Biochemist: The target is a DUF2251 domain-containing protein from Streptosporangiaceae: MIVRCVQITGPDGEPIDAYPGVHVGGQYVVLEVYSDAEVYYVRIIGDDDESPGTLWDPSMFETVDPRIPTCWTMTLEDGMLRAAPSSWHRVGFWNDYFDRAPQAVADFEEGKAATLAESTCL

The starting minibinder is: GIIKATREYFLKELKKAVDFLKENYPKYVDEFIELLEEIDSEGEEKLSEESIEKIIDFRKKKHLGLGNSPEFKSALKRGLTSKEMLKVARQ

Structural biologist: Every structure and outcome here is a computed prediction, unconfirmed by experiment.

Biochemist: The first step puts leucine in place of Lys62, a residue in the binder's third helix that only grazes target Pro11. Before I order it, does it hurt binding?

Structural biologist: No, it is predicted to be essentially neutral. Leucine rests against the proline ring, but that small nonpolar contact apparently adds little. The starting design remains the running best.

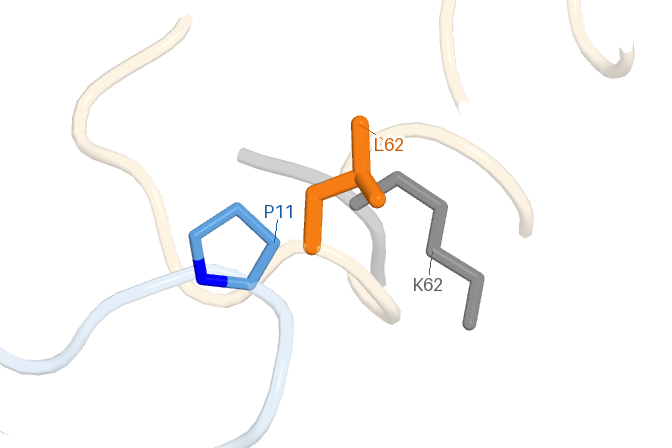
Leucine (orange) in place of Lys62 (gray), with target Pro11 in blue. The close-ups each come from a single predicted structure, whose polar contacts are dashed; only those that persist from model to model count as bonds in the text.

Biochemist: Binder Tyr25, in a loop, lies against target Pro11 and Glu14 and hydrogen-bonds to the latter. Does arginine in its place leave affinity intact?

Structural biologist: No, predicted affinity drops. Arginine still touches Pro11 and forms salt bridges with target Asp12 and Glu14. Exposed charges compete with water, so these may not repay the loss of a flat aromatic ring. Tyrosine stays.

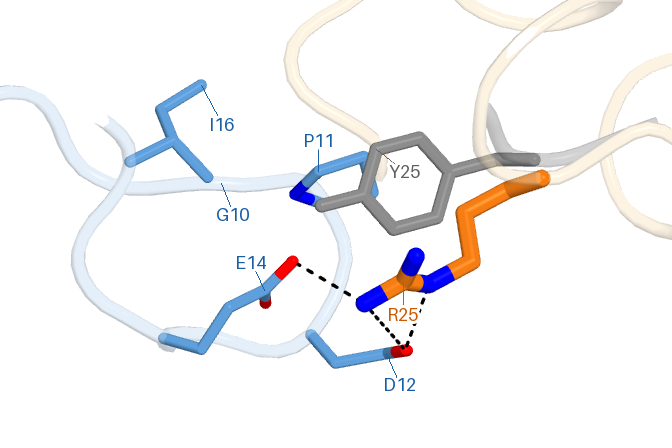
Arginine in place of Tyr25, near target Pro11, Asp12 and Glu14.

Biochemist: Glu13, in the binder's first helix, touches and hydrogen-bonds to target Ser51. What would you expect serine in its place to do to binding?

Structural biologist: Probably weaken it, according to the prediction, so glutamate stays. Serine makes no steady target contact, likely because it is too short, and binder Lys16 also loses its hydrogen bond to Ser51. New contacts from binder Tyr9 and Lys12 to target Glu50 do not seem to compensate.

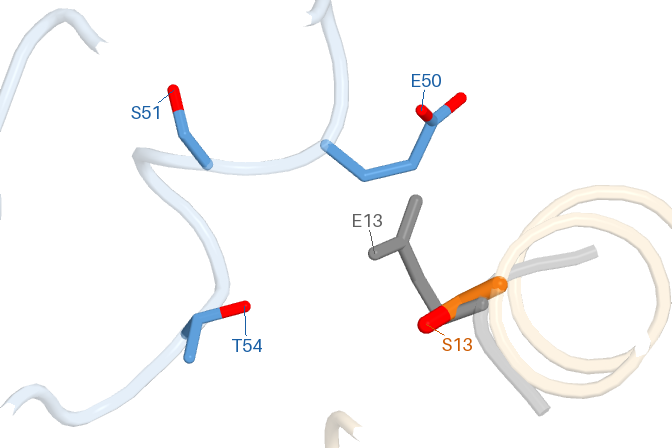
Serine in place of Glu13, with target Glu50, Ser51 and Thr54.

Biochemist: Ile56, in the binder's third helix, has no lasting contact with the target. Does valine in its place weaken the interaction?

Structural biologist: No, the modelled interaction is essentially unaffected. Valine does not engage the target either, so trimming a carbon here probably matters little. The running best is unchanged.

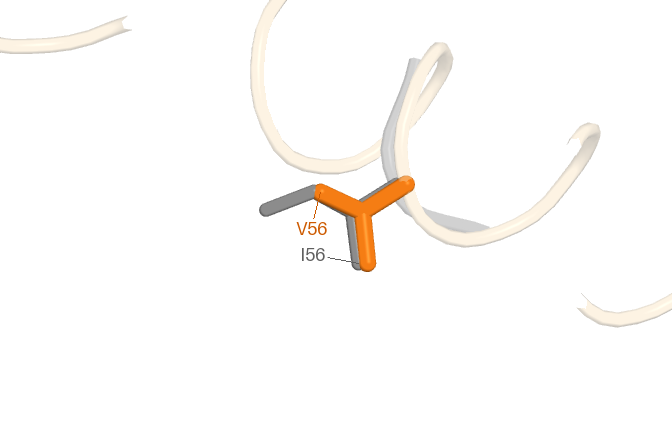
Valine in place of Ile56, with no target residue close enough to draw.

Biochemist: The binder's loop residue His63 touches target Gly10 and Pro11, hydrogen-bonds to the backbone of target Thr9, and bonds through its own backbone to target Tyr19. Does valine in its place strengthen binding?

Structural biologist: No, predicted binding stays about the same, and histidine is retained. Valine merely brushes Tyr19, while binder Leu66 gains contact with that ring. Either this offsets the losses, or the histidine's contacts are worth less than they appear.

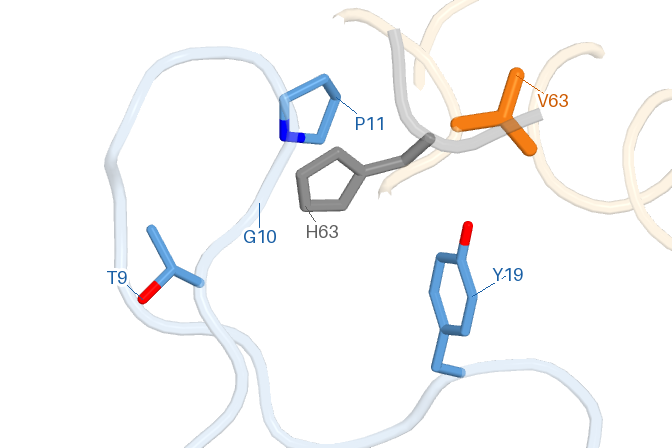
Valine in place of His63, with target Thr9, Gly10, Pro11 and Tyr19.

Biochemist: Phe20, in the binder's first helix, sits against target Tyr19 and Pro20. Which direction does affinity move with valine in its place?

Structural biologist: Downward, in the prediction. Valine touches the same pair, but probably covers their rings less well. Binder Lys16 also loses its salt bridge to target Asp48 and its hydrogen bond to target Ser51, so the cost may extend along the helix. Phenylalanine stays.

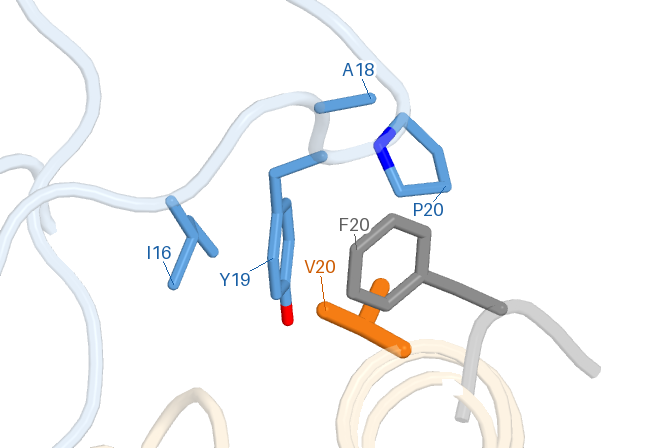
Valine in place of Phe20, beside target Ile16, Tyr19 and Pro20.

Biochemist: Arg78, in the binder's fourth helix, forms a salt bridge with target Asp99. Before valine in its place goes on the order sheet, does it hurt binding?

Structural biologist: Yes, predicted binding suffers badly, so arginine stays. Valine has no stable contact with the target. Short and uncharged, it cannot pair with Asp99, which suggests that this salt bridge is a major anchor.

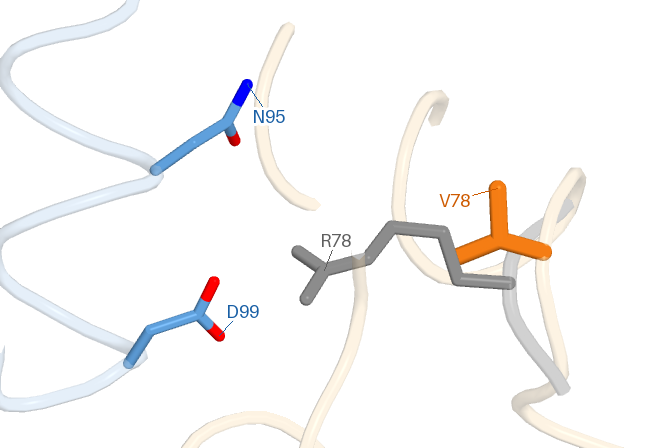
Valine in place of Arg78, with target Asn95 and Asp99.

Biochemist: Back to binder Lys62 and its glancing contact with target Pro11. Does histidine in its place leave affinity as it is?

Structural biologist: No, predicted affinity actually increases. Histidine lies against Pro11 and hydrogen-bonds to its backbone. Binder Phe20 and Leu21 now reach that proline too, and binder His63 settles against target Thr9. Since leucine's contact alone makes no clear difference, the benefit may come from combining a ring with a hydrogen-bond donor. The His62 design becomes the running best.

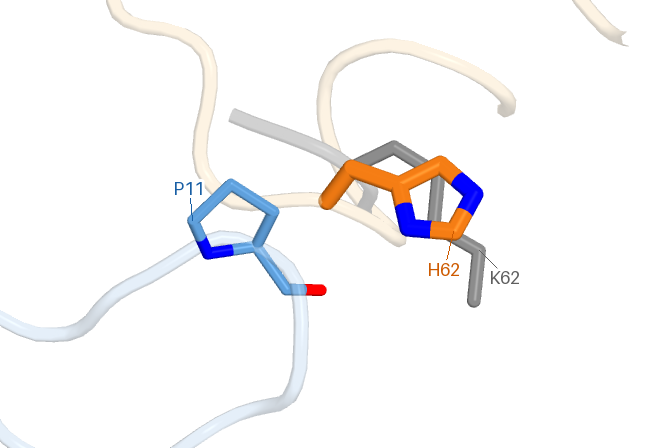
Histidine in place of Lys62, beside target Pro11.

Biochemist: Asn68, in a binder loop, just skims target Leu55. What, if anything, would you expect serine in its place to do to binding?

Structural biologist: Probably nothing, as the computed outcome is about the same. Serine skims Leu55 just as lightly, suggesting that neither side chain contributes much. The replacement is not carried forward.

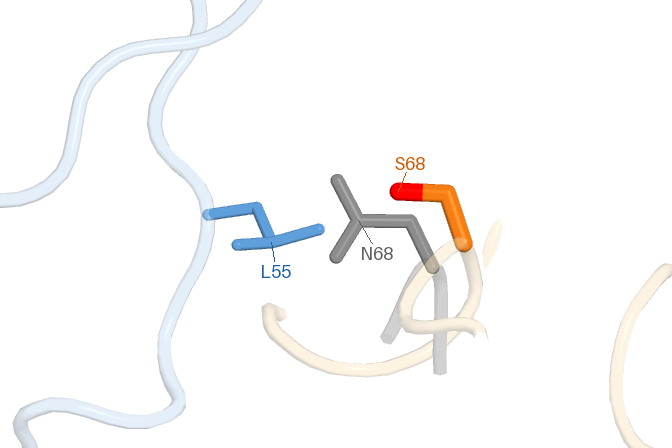
Serine in place of Asn68, near target Leu55.

Biochemist: Tyr9, in the binder's first helix, contacts target Gly53 and Phe98 and hydrogen-bonds to the Gly53 backbone. Does phenylalanine in its place weaken the interaction?

Structural biologist: Yes, it weakens the predicted interaction. The ring keeps both contacts and adds target Ser51, but without the hydroxyl the bond to Gly53 is gone. Binder Glu13 and Lys16 also lose their hydrogen bonds to Ser51. The hydroxyl probably helps align the helix with this target loop, and tyrosine stays.

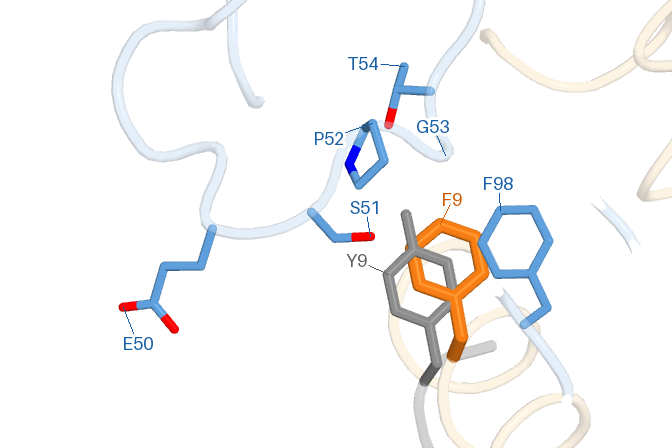
Phenylalanine in place of Tyr9, with target Ser51, Gly53 and Phe98.

Biochemist: Binder Tyr25 now lies against target Pro11, Asp12 and Glu14, still hydrogen-bonded to Glu14. Does glutamate in its place strengthen binding?

Structural biologist: No, predicted binding gets much weaker. Glutamate touches Pro11 but brings a negative charge close to Asp12, and binder Tyr28 loses its hydrogen bond to that aspartate. Repulsion on top of losing the ring would explain why this fares worse than arginine. Tyrosine is kept.

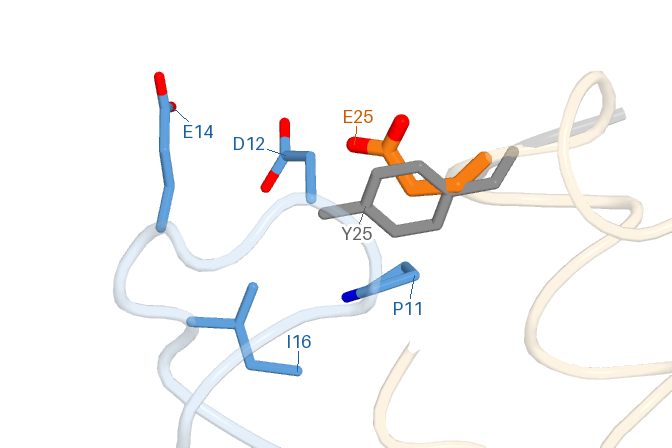
Glutamate in place of Tyr25, near target Pro11, Asp12 and Glu14.

Biochemist: Met85, in the binder's fifth helix, makes no consistent target contact. Which way does affinity move with leucine in its place?

Structural biologist: Upward, as modelled. Leucine does not engage the target either, and a hydrogen bond to target Tyr19 simply passes from the backbone of binder Gly65 to that of binder Leu64. The contacts do not explain the gain, though a subtle adjustment of the binder's fold is possible. The running best now carries His62 and Leu85.

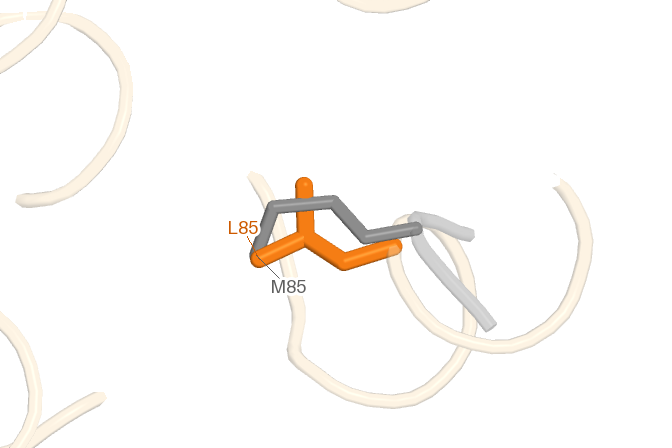
Leucine in place of Met85, with no target residue near enough to show.

Biochemist: Binder Tyr9 now touches target Pro52 and Phe98 and keeps its bond to the target's Gly53 backbone. Before I order asparagine in its place, does that hurt binding?

Structural biologist: Yes, binding is predicted to suffer. Asparagine retains only the Phe98 contact, and binder Lys16 again loses its bond to target Ser51. Together with the phenylalanine result, this suggests that the site needs both the ring's reach and its polar tip. Tyrosine stays.

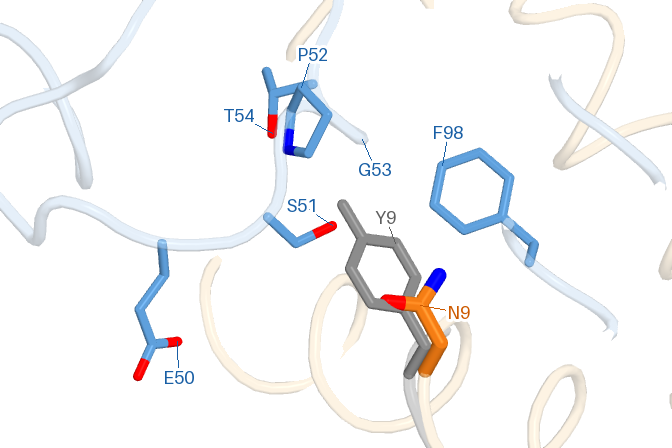
Asparagine in place of Tyr9, with target Pro52, Gly53 and Phe98.

Biochemist: Binder Phe20 now nestles among target Pro11, Ile16, Tyr19 and Pro20. Does tryptophan in its place leave affinity intact?

Structural biologist: No, computed affinity drops. Tryptophan meets the same residues, but binder Lys16 loses contact with target Pro20, and binder Leu21 with target Pro11. The larger ring may crowd its neighbours. With valine also worse, phenylalanine looks well matched in size, and it stays.

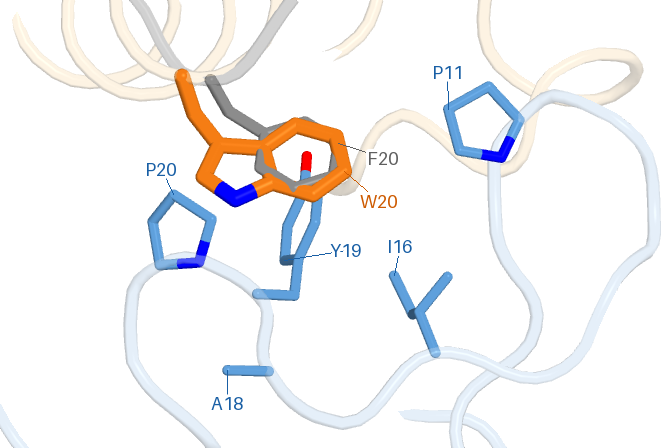
Tryptophan in place of Phe20, among target Pro11, Ile16, Tyr19 and Pro20.

Biochemist: Gly65, in a binder loop, has only a faint contact with target Tyr19. What would you expect tyrosine in its place to do to binding?

Structural biologist: Probably nothing: predicted binding is about level, so glycine stays. Tyrosine touches target Tyr19, Trp56 and Met60, hydrogen-bonds to the target's Thr9 backbone, and bonds to Tyr19 through its own backbone. These contacts do not explain the lack of gain. Perhaps giving up glycine's backbone freedom offsets them.

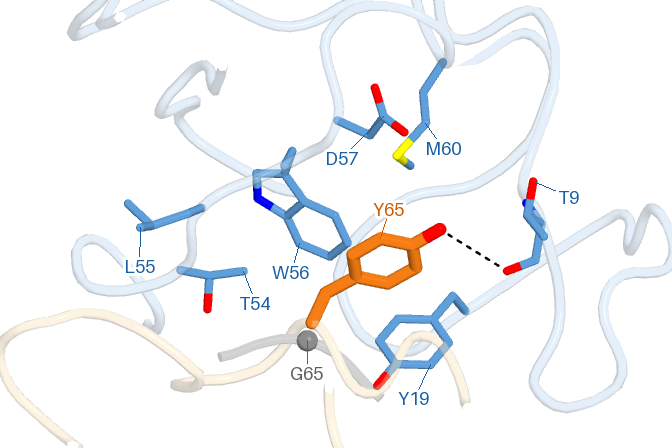
Tyrosine in place of Gly65, with target Thr9, Tyr19, Trp56 and Met60.

Biochemist: Binder His63 now rests against target Thr9 and Gly10. Does arginine in its place weaken the interaction?

Structural biologist: Yes, the modelled interaction weakens. Arginine touches Thr9, bonds to that residue's backbone, and uses its own backbone to bond to target Tyr19. However, binder His62 loses its hydrogen bond to target Pro11, and binder Tyr9 and Lys16 lose proline contacts. Since valine is tolerated in the starting design, disturbed neighbours seem a likelier cause than a strict need for histidine. The running best stands.

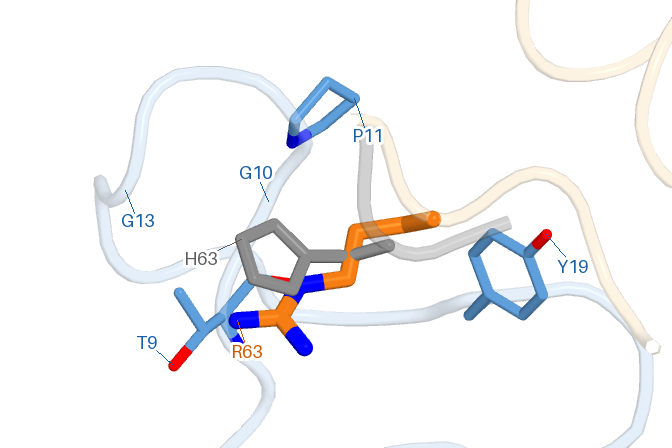
Arginine in place of His63, with target Thr9, Gly10, Pro11 and Tyr19.

Biochemist: Binder Arg78 still pairs with target Asp99. Does tyrosine in its place strengthen binding?

Structural biologist: No, binding is predicted to get far weaker, and arginine stays. Tyrosine finds no steady hold on the target. A large aromatic residue fails much as small valine does, pointing to the positive charge on a long side chain as what matters.

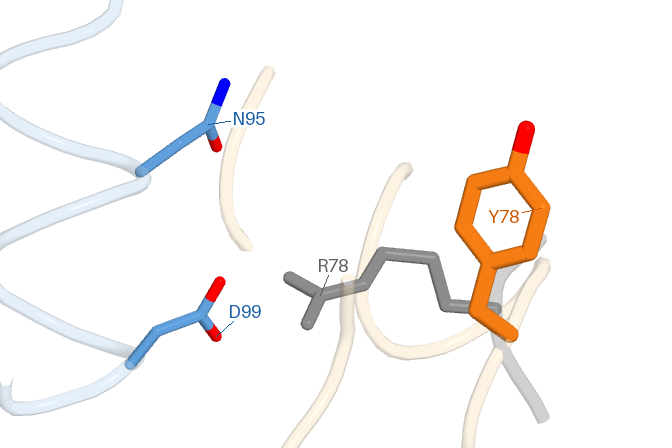
Tyrosine in place of Arg78, with target Asn95 and Asp99.

Biochemist: Which design is best overall?

Structural biologist: The one with histidine in place of Lys62 and leucine in place of Met85. It is predicted to bind better than the start, with a confidently modelled interface: GIIKATREYFLKELKKAVDFLKENYPKYVDEFIELLEEIDSEGEEKLSEESIEKIIDFRKKHHLGLGNSPEFKSALKRGLTSKELLKVARQ

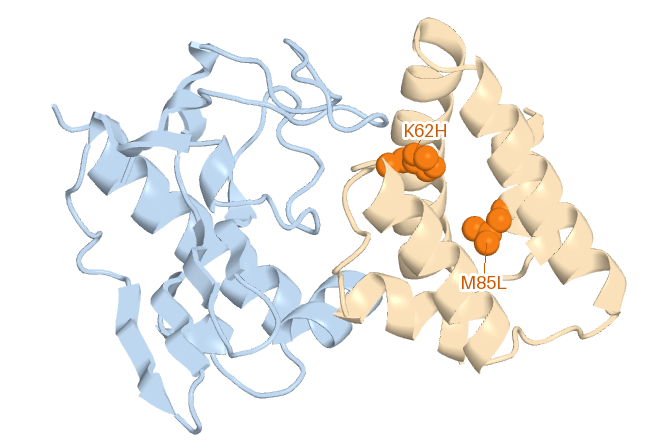
The final complex, with the target pale blue, the binder pale orange, and binder His62 and Leu85 as orange spheres.

Biochemist: So what does this target want from a binder?

Structural biologist: The predictions most strongly favor arginine at binder position 78, facing target Asp99, and tyrosine at 25, against target Pro11, Asp12 and Glu14. Along the first helix, they favor tyrosine at 9 to reach the target's Gly53 backbone, glutamate at 13 for target Ser51, and phenylalanine at 20 against target Tyr19 and Pro20. Histidine at 62 adds a hold on target Pro11, while leucine at 85 helps for unclear reasons. Binder Thr6, Phe10 and Glu71 also gather around target Phe98, though no step tests them.

The predictions argue against uncharged residues at 78, charged ones at 25 (especially acidic), a smaller or bulkier side chain at 20, shortening 9 or 13, removing the hydroxyl at 9, and arginine at 63. Extra contacts, as with leucine at 62 or tyrosine at 65, do not by themselves improve predicted binding.